The target is a winged helix-turn-helix domain-containing protein from Providencia: MSKIQQVIFDDTILYDKESAKIINLLNTNEVATLTVPANECLSIVLKNSPEVTTQKQLFHEVWEAHGIPINSNTFYQNISIIRKAFKQLGYTPDVLITIPRRGIVISKNIDIKKVKNHHLSEKNHWQLSKNH

The starting design is a 74-residue minibinder: EEEEEEEEEERELERFRANAGQQYLFYRAQYQRLRRQGAPESDIKYFEALWREALRLFYQYERELREVRRRMRQ

Two binder helices cover the site. The first sets Phe16 against target Tyr76, Gln77 and Ser80, hydrogen-bonds to target Thr74 and Gln77 through Asn19 and Gln23, and lays Phe26 and Tyr27 on the target's Ile68–Pro69 loop. The second runs from target His66 and Val36 past Ile81 to Lys84.

All structures and binding effects here are computed; none of these binders has been made or assayed. Each variant carries swaps in the best binder so far, the incumbent, and is compared with it.

## Variant 1

Lysine in place of Glu53, with leucine in place of Tyr61, is predicted to be very harmful. Glu53 lies against target Thr35 and Val36, hydrogen-bonding to the latter's backbone, while Tyr61 rests on target Gln77. The variant has no reliable placement. Lysine cannot accept a hydrogen bond and leucine lacks tyrosine's broad ring, so either could be responsible.

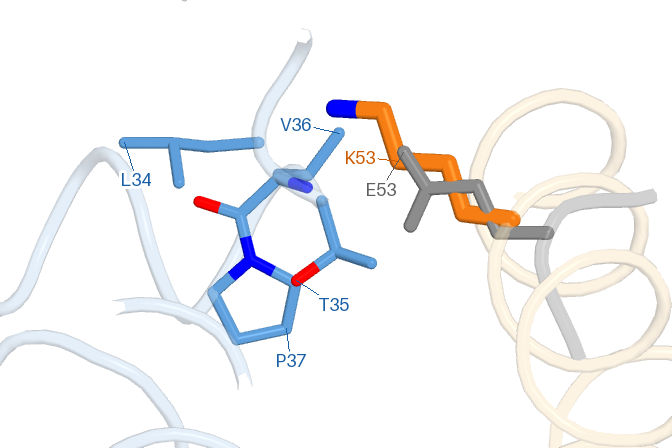
Lysine (orange) in place of Glu53 (gray), overlaid on the earlier pose, with target Leu34 to Pro37 (blue). Here and below, any dashes link polar atoms that lie close in one sampled model; the description keeps to bonds found in a majority of the models.

## Variant 2

Leucine in place of Glu14 and arginine in place of Lys45 are predicted to be harmless, with no real gain. Neither position holds onto the target before or after. Binder Tyr61 picks up a hydrogen bond to target Gln77, but the incumbent stays.

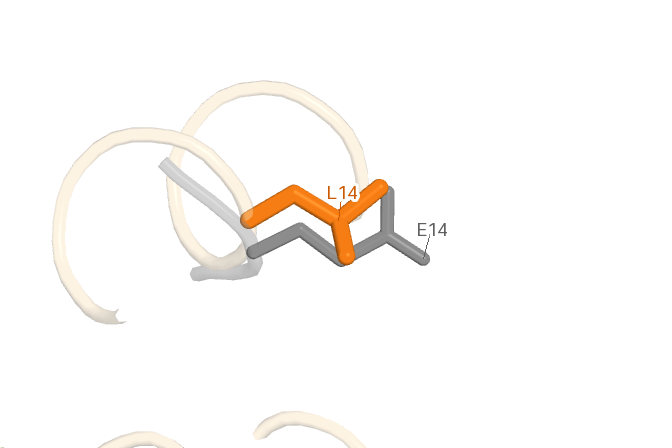
Leucine in place of Glu14, with no target residue near enough to draw.

## Variant 3

With leucine in place of Phe47 and alanine in place of Leu57, the predicted effect is severely harmful. The original side chains cover target Ile68 and Ile81, respectively. Shrinking both probably buries less hydrophobic surface, and the binder no longer docks convincingly.

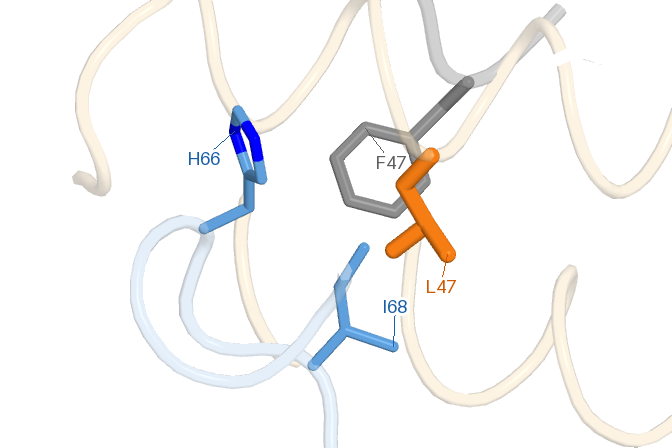
Leucine in place of Phe47, with target His66 and Ile68.

## Variant 4

Phenylalanine in place of Tyr27, plus aspartate in place of Tyr46, is predicted to be very harmful. Tyr27 leans on target Ile68, and Tyr46 on target Val36 and His66. The new arrangement is uncertain, but a carboxylate beside valine could be costly to desolvate.

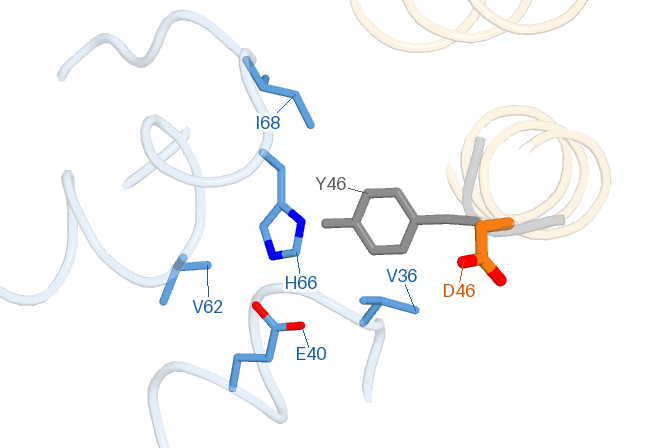
Aspartate in place of Tyr46, overlaid on the earlier pose, with target Val36, Glu40, His66 and Ile68.

## Variant 5

Putting valine in place of Gln23 and leucine in place of Glu64 is predicted to be strongly harmful. Gln23 hydrogen-bonds to target Thr74 and Gln77, and Glu64 forms a salt bridge with target Lys84. Hydrocarbon side chains can do neither, which may explain why no clear binding mode emerges.

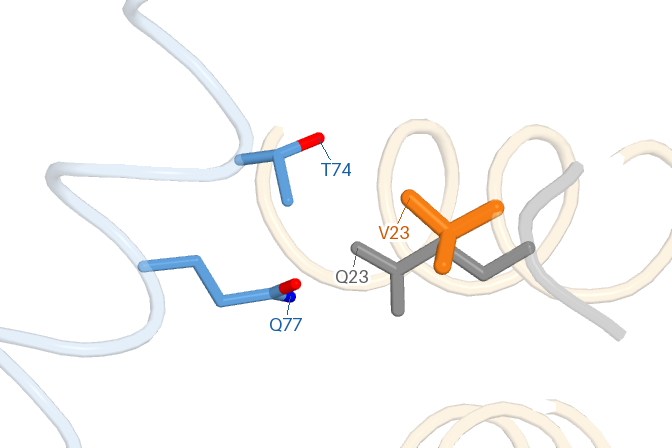
Valine in place of Gln23, with target Thr74 and Gln77.

## Variant 6

Histidine in place of both Arg15 and Tyr61 is predicted to be very harmful. Arg15 only grazes target Asn73, whereas Tyr61 sits against target Gln77. Losing that tyrosine again accompanies uncertain docking, which makes it the likelier cause, though it is not swapped alone.

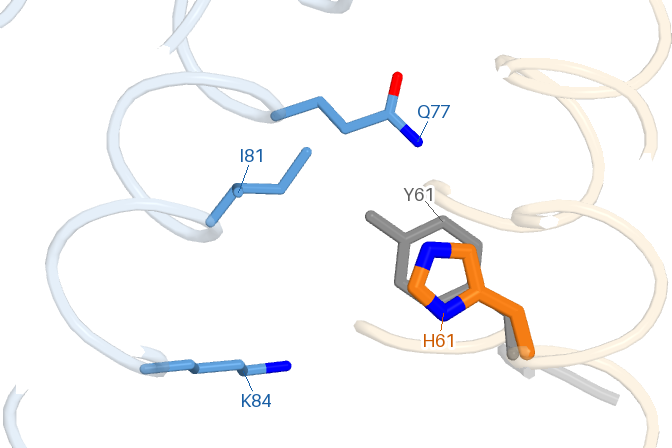
Histidine in place of Tyr61, with target Gln77, Ile81 and Lys84.

## Variant 7

Lysine in place of Asp43 and aspartate in place of Glu64 are predicted to be helpful, and both carry forward. Position 43 has no lasting target contact either way, and Asp64 keeps the salt bridge to target Lys84. A less flexible acid or altered surface charge might contribute, but the contacts do not explain the gain.

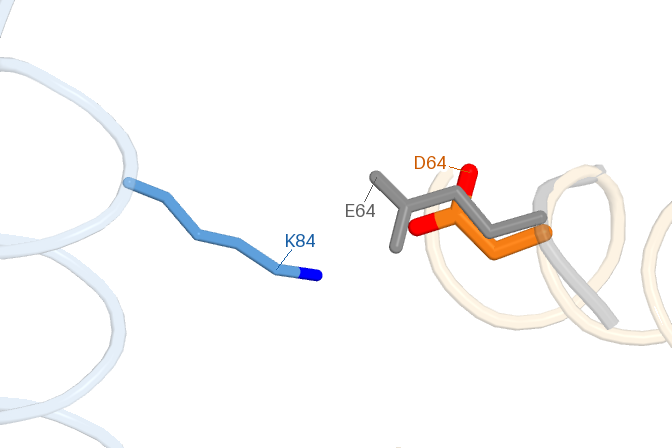
Aspartate in place of Glu64, with target Lys84.

## Variant 8

Phenylalanine in place of Tyr27, now with asparagine in place of Gln60, is predicted to be harmless, leaving the incumbent unchanged. The ring still covers target Ile68, and neither residue at 60 engages the target. The hydroxyl thus seems dispensable, pointing to Asp46 as the trouble in variant 4.

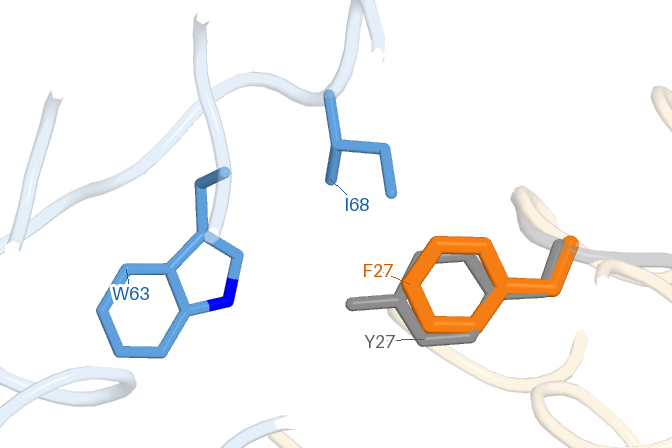
Phenylalanine in place of Tyr27, with target Trp63 and Ile68.

## Variant 9

Together, tyrosine in place of Leu13 and isoleucine in place of Ala49 are predicted to be helpful, giving a new incumbent. Position 13 still lacks a steady partner, and Ile49, like alanine, just brushes target Val36. Binder Glu53 loses its packing against that valine. These contacts offer no evident reason for the improvement.

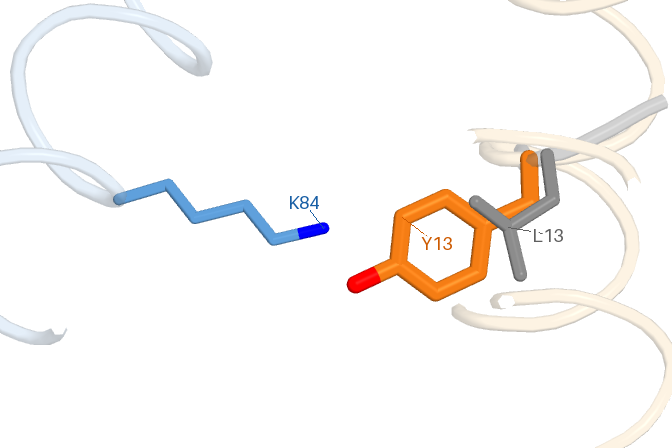
Tyrosine in place of Leu13, with target Lys84.

## Variant 10

Methionine in place of Glu12 and isoleucine in place of Leu57 are predicted to be harmless, but are not kept. Position 12 loses a glancing contact with target Ser80. Position 57 trades packing on target Ile81 for light contact with target Thr35, Gln77 and Ile81, suggesting some latitude for a similarly sized hydrophobe.

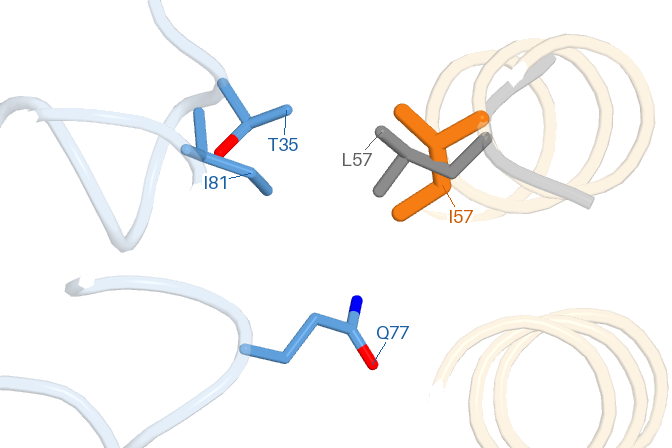
Isoleucine in place of Leu57, with target Thr35, Gln77 and Ile81.

## Variant 11

For tyrosine in place of Arg15 with tryptophan in place of Tyr27, the predicted effect is very harmful. Arg15 skims target Asn73 and Tyr27 covers target Ile68; their replacements cannot be placed reliably. The indole may be too bulky for a spot that accepts phenylalanine, although both variants lacking Arg15 fare badly.

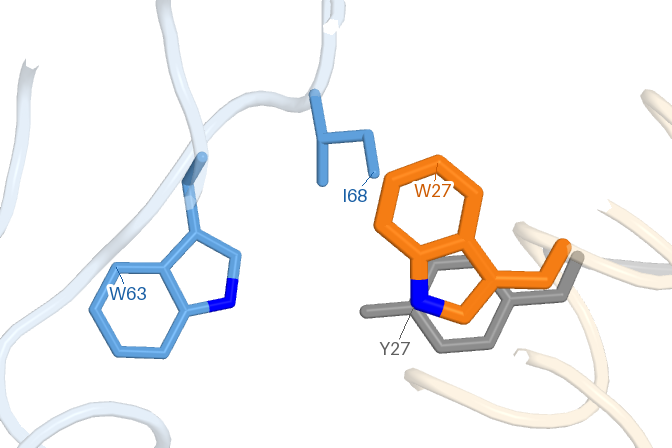
Tryptophan in place of Tyr27, overlaid on the earlier pose, with target Trp63 and Ile68.

## Variant 12

Histidine in place of Tyr46 and tyrosine in place of Gln60 are predicted to be severely harmful. Tyr46 meets target Val36 and His66, while Gln60 has no steady partner. With no dependable docking, a poorly suited imidazole at 46 cannot be distinguished from unwelcome bulk at 60.

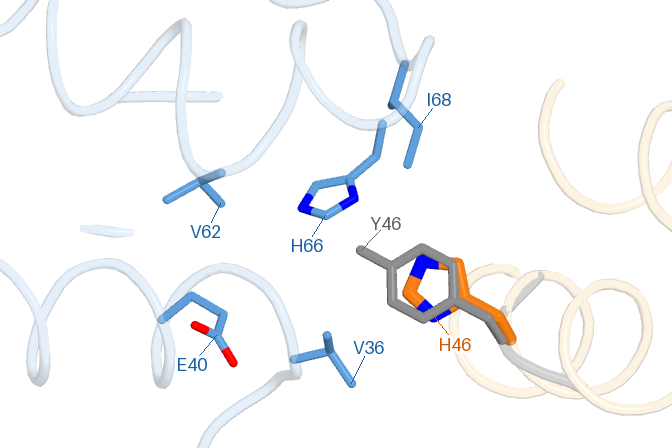
Histidine in place of Tyr46, with target Val36, Glu40, His66 and Ile68.

## Variant 13

Serine in place of Ala20, with threonine in place of Tyr46, is predicted to be helpful, and both join the incumbent. Where alanine hardly reaches target Gln77, serine hydrogen-bonds to it. Binder Tyr61 also gains a bond to that glutamine, while Gln23 loses its own. Thr46 gives up target Val36 and His66 and only grazes target Ile68, where binder Leu50 takes over the packing from Phe47.

Position 46 therefore need not be aromatic, at least alongside Ser20. The reorganized hydrogen bonds plausibly help, but neither swap can take sole credit.

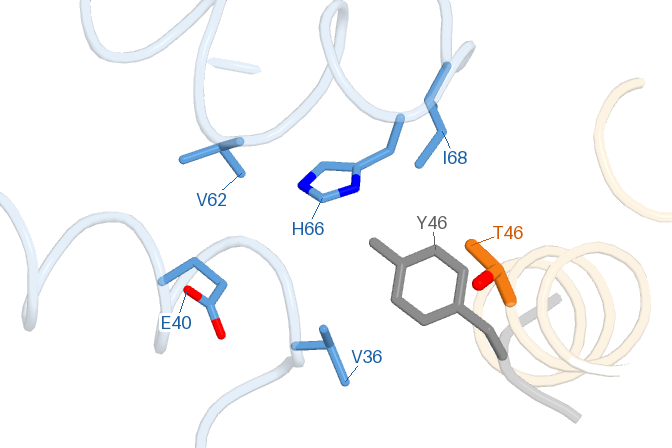
Threonine in place of Tyr46, with target Val36, Glu40, His66 and Ile68.

## Variant 14

Valine in place of Phe16 and leucine in place of Glu53 are predicted to be very harmful. Valine probably cannot span target Tyr76, Gln77 and Ser80 as the ring does, and leucine's side chain cannot hydrogen-bond to the backbone of target Val36. The binder finds no trustworthy placement.

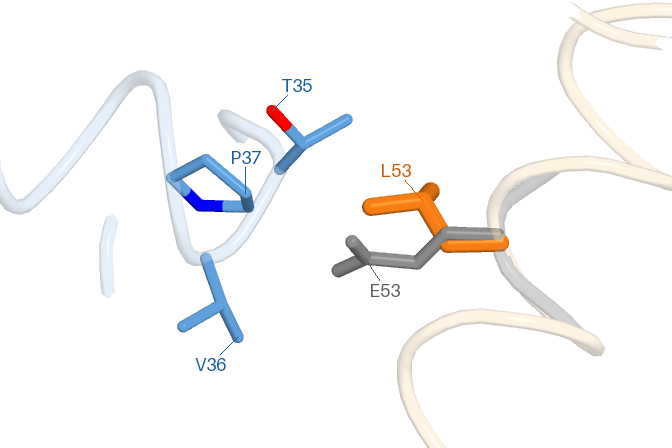
Leucine in place of Glu53, overlaid on the earlier pose, with target Thr35, Val36 and Pro37.

## Variant 15

Isoleucine in place of Phe47, paired with aspartate in place of Glu53, is predicted to be harmful. Position 47 loses its faint contact with target Gly67 and Ile68, and binder Tyr27 also slips off that isoleucine. Asp53 merely brushes target Thr35 and Val36, without the backbone hydrogen bond, suggesting that charge alone is insufficient and reach matters.

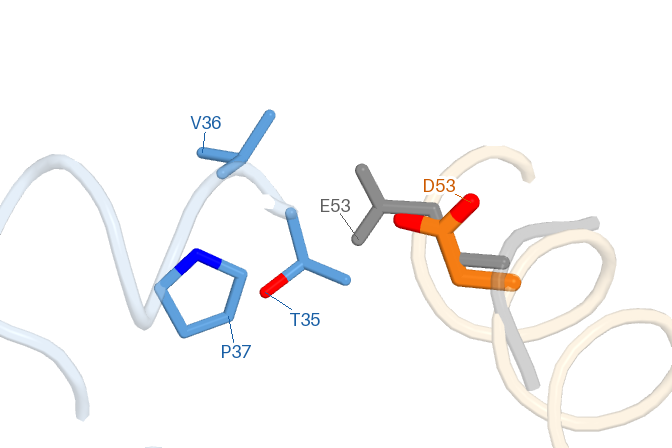
Aspartate in place of Glu53, with target Thr35, Val36 and Pro37.

## Variant 16

Combining phenylalanine in place of Gln23 with methionine in place of Leu57 is predicted to be strongly harmful. Met57 still covers target Ile81, but Phe23 exchanges a hydrogen bond to target Thr74 for slight contact with target Pro69, Asn71 and Thr74. The binder shifts, so Phe16 leaves target Tyr76 and Tyr61 loses its bond to target Gln77. The missing amide seems the likelier cause.

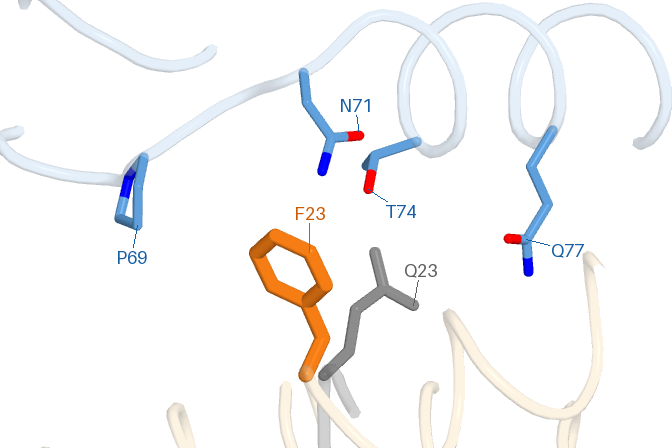
Phenylalanine in place of Gln23, with target Pro69, Asn71, Thr74 and Gln77.

## Variant 17

Tyrosine in place of Glu12 and asparagine in place of Phe16 are predicted to be harmful. In the incumbent, Glu12 grazes target Ser80 and Phe16 covers target Tyr76, Gln77 and Ser80. The variant docks differently, with Tyr12 on target Ile99 and Pro100, and Asn16 on target Ile97. Phe16 may help hold the original orientation.

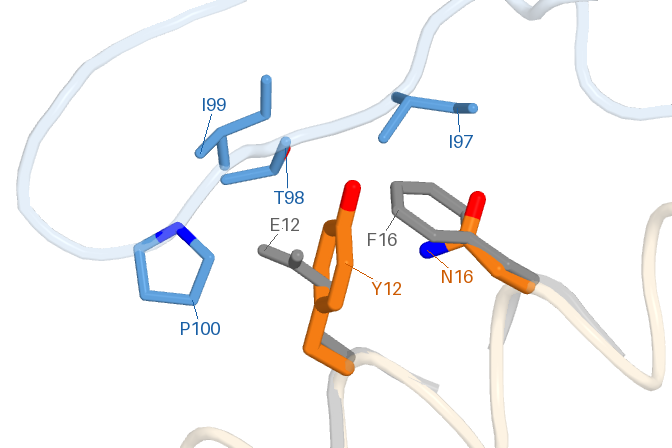
Asparagine in place of Phe16 and tyrosine in place of Glu12, with the old binder overlaid on the new pose beside target Ile97 to Pro100.

## What the target wants

The best design is variant 13, predicted to be far better than the start: EEEEEEEEEEREYERFRANSGQQYLFYRAQYQRLRRQGAPESKIKTFEILWREALRLFYQYERDLREVRRRMRQ

It carries the swaps to Tyr13, Ser20, Lys43, Thr46, Ile49 and Asp64, and its interface is modelled with confidence.

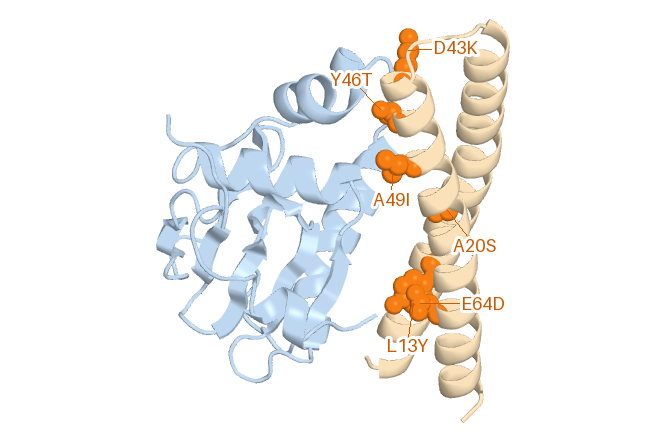
The final complex, with the target pale blue, the binder pale orange and side chains differing from the start as orange spheres.

The predictions favor a polar center, with binder Asn19, Ser20, Gln23 and Tyr61 supplying hydrogen bonds to the target's Thr74 and Gln77 patch. Around it they favor aromatic rings: Phe16 on target Tyr76, Gln77 and Ser80, Phe26 on target Pro69, and tyrosine or phenylalanine at 27 on target Ile68. Aliphatic side chains complete the cover, with Ile49 on target Val36, Leu50 on target Pro37 and Ile68, and leucine or isoleucine at 57 by target Ile81. Acids suit two spots: glutamate at 53 reaches the backbone of target Val36, and aspartate suffices at 64 for target Lys84.

The predictions disfavor hydrophobes at binder position 23, losing the ring at 16, and replacing Glu53 or Tyr61. They also argue for caution with tryptophan at 27, alanine at 57, aspartate or histidine at 46, and replacing Arg15 or Phe47. Because the swaps come in pairs, each of these warnings remains an inference.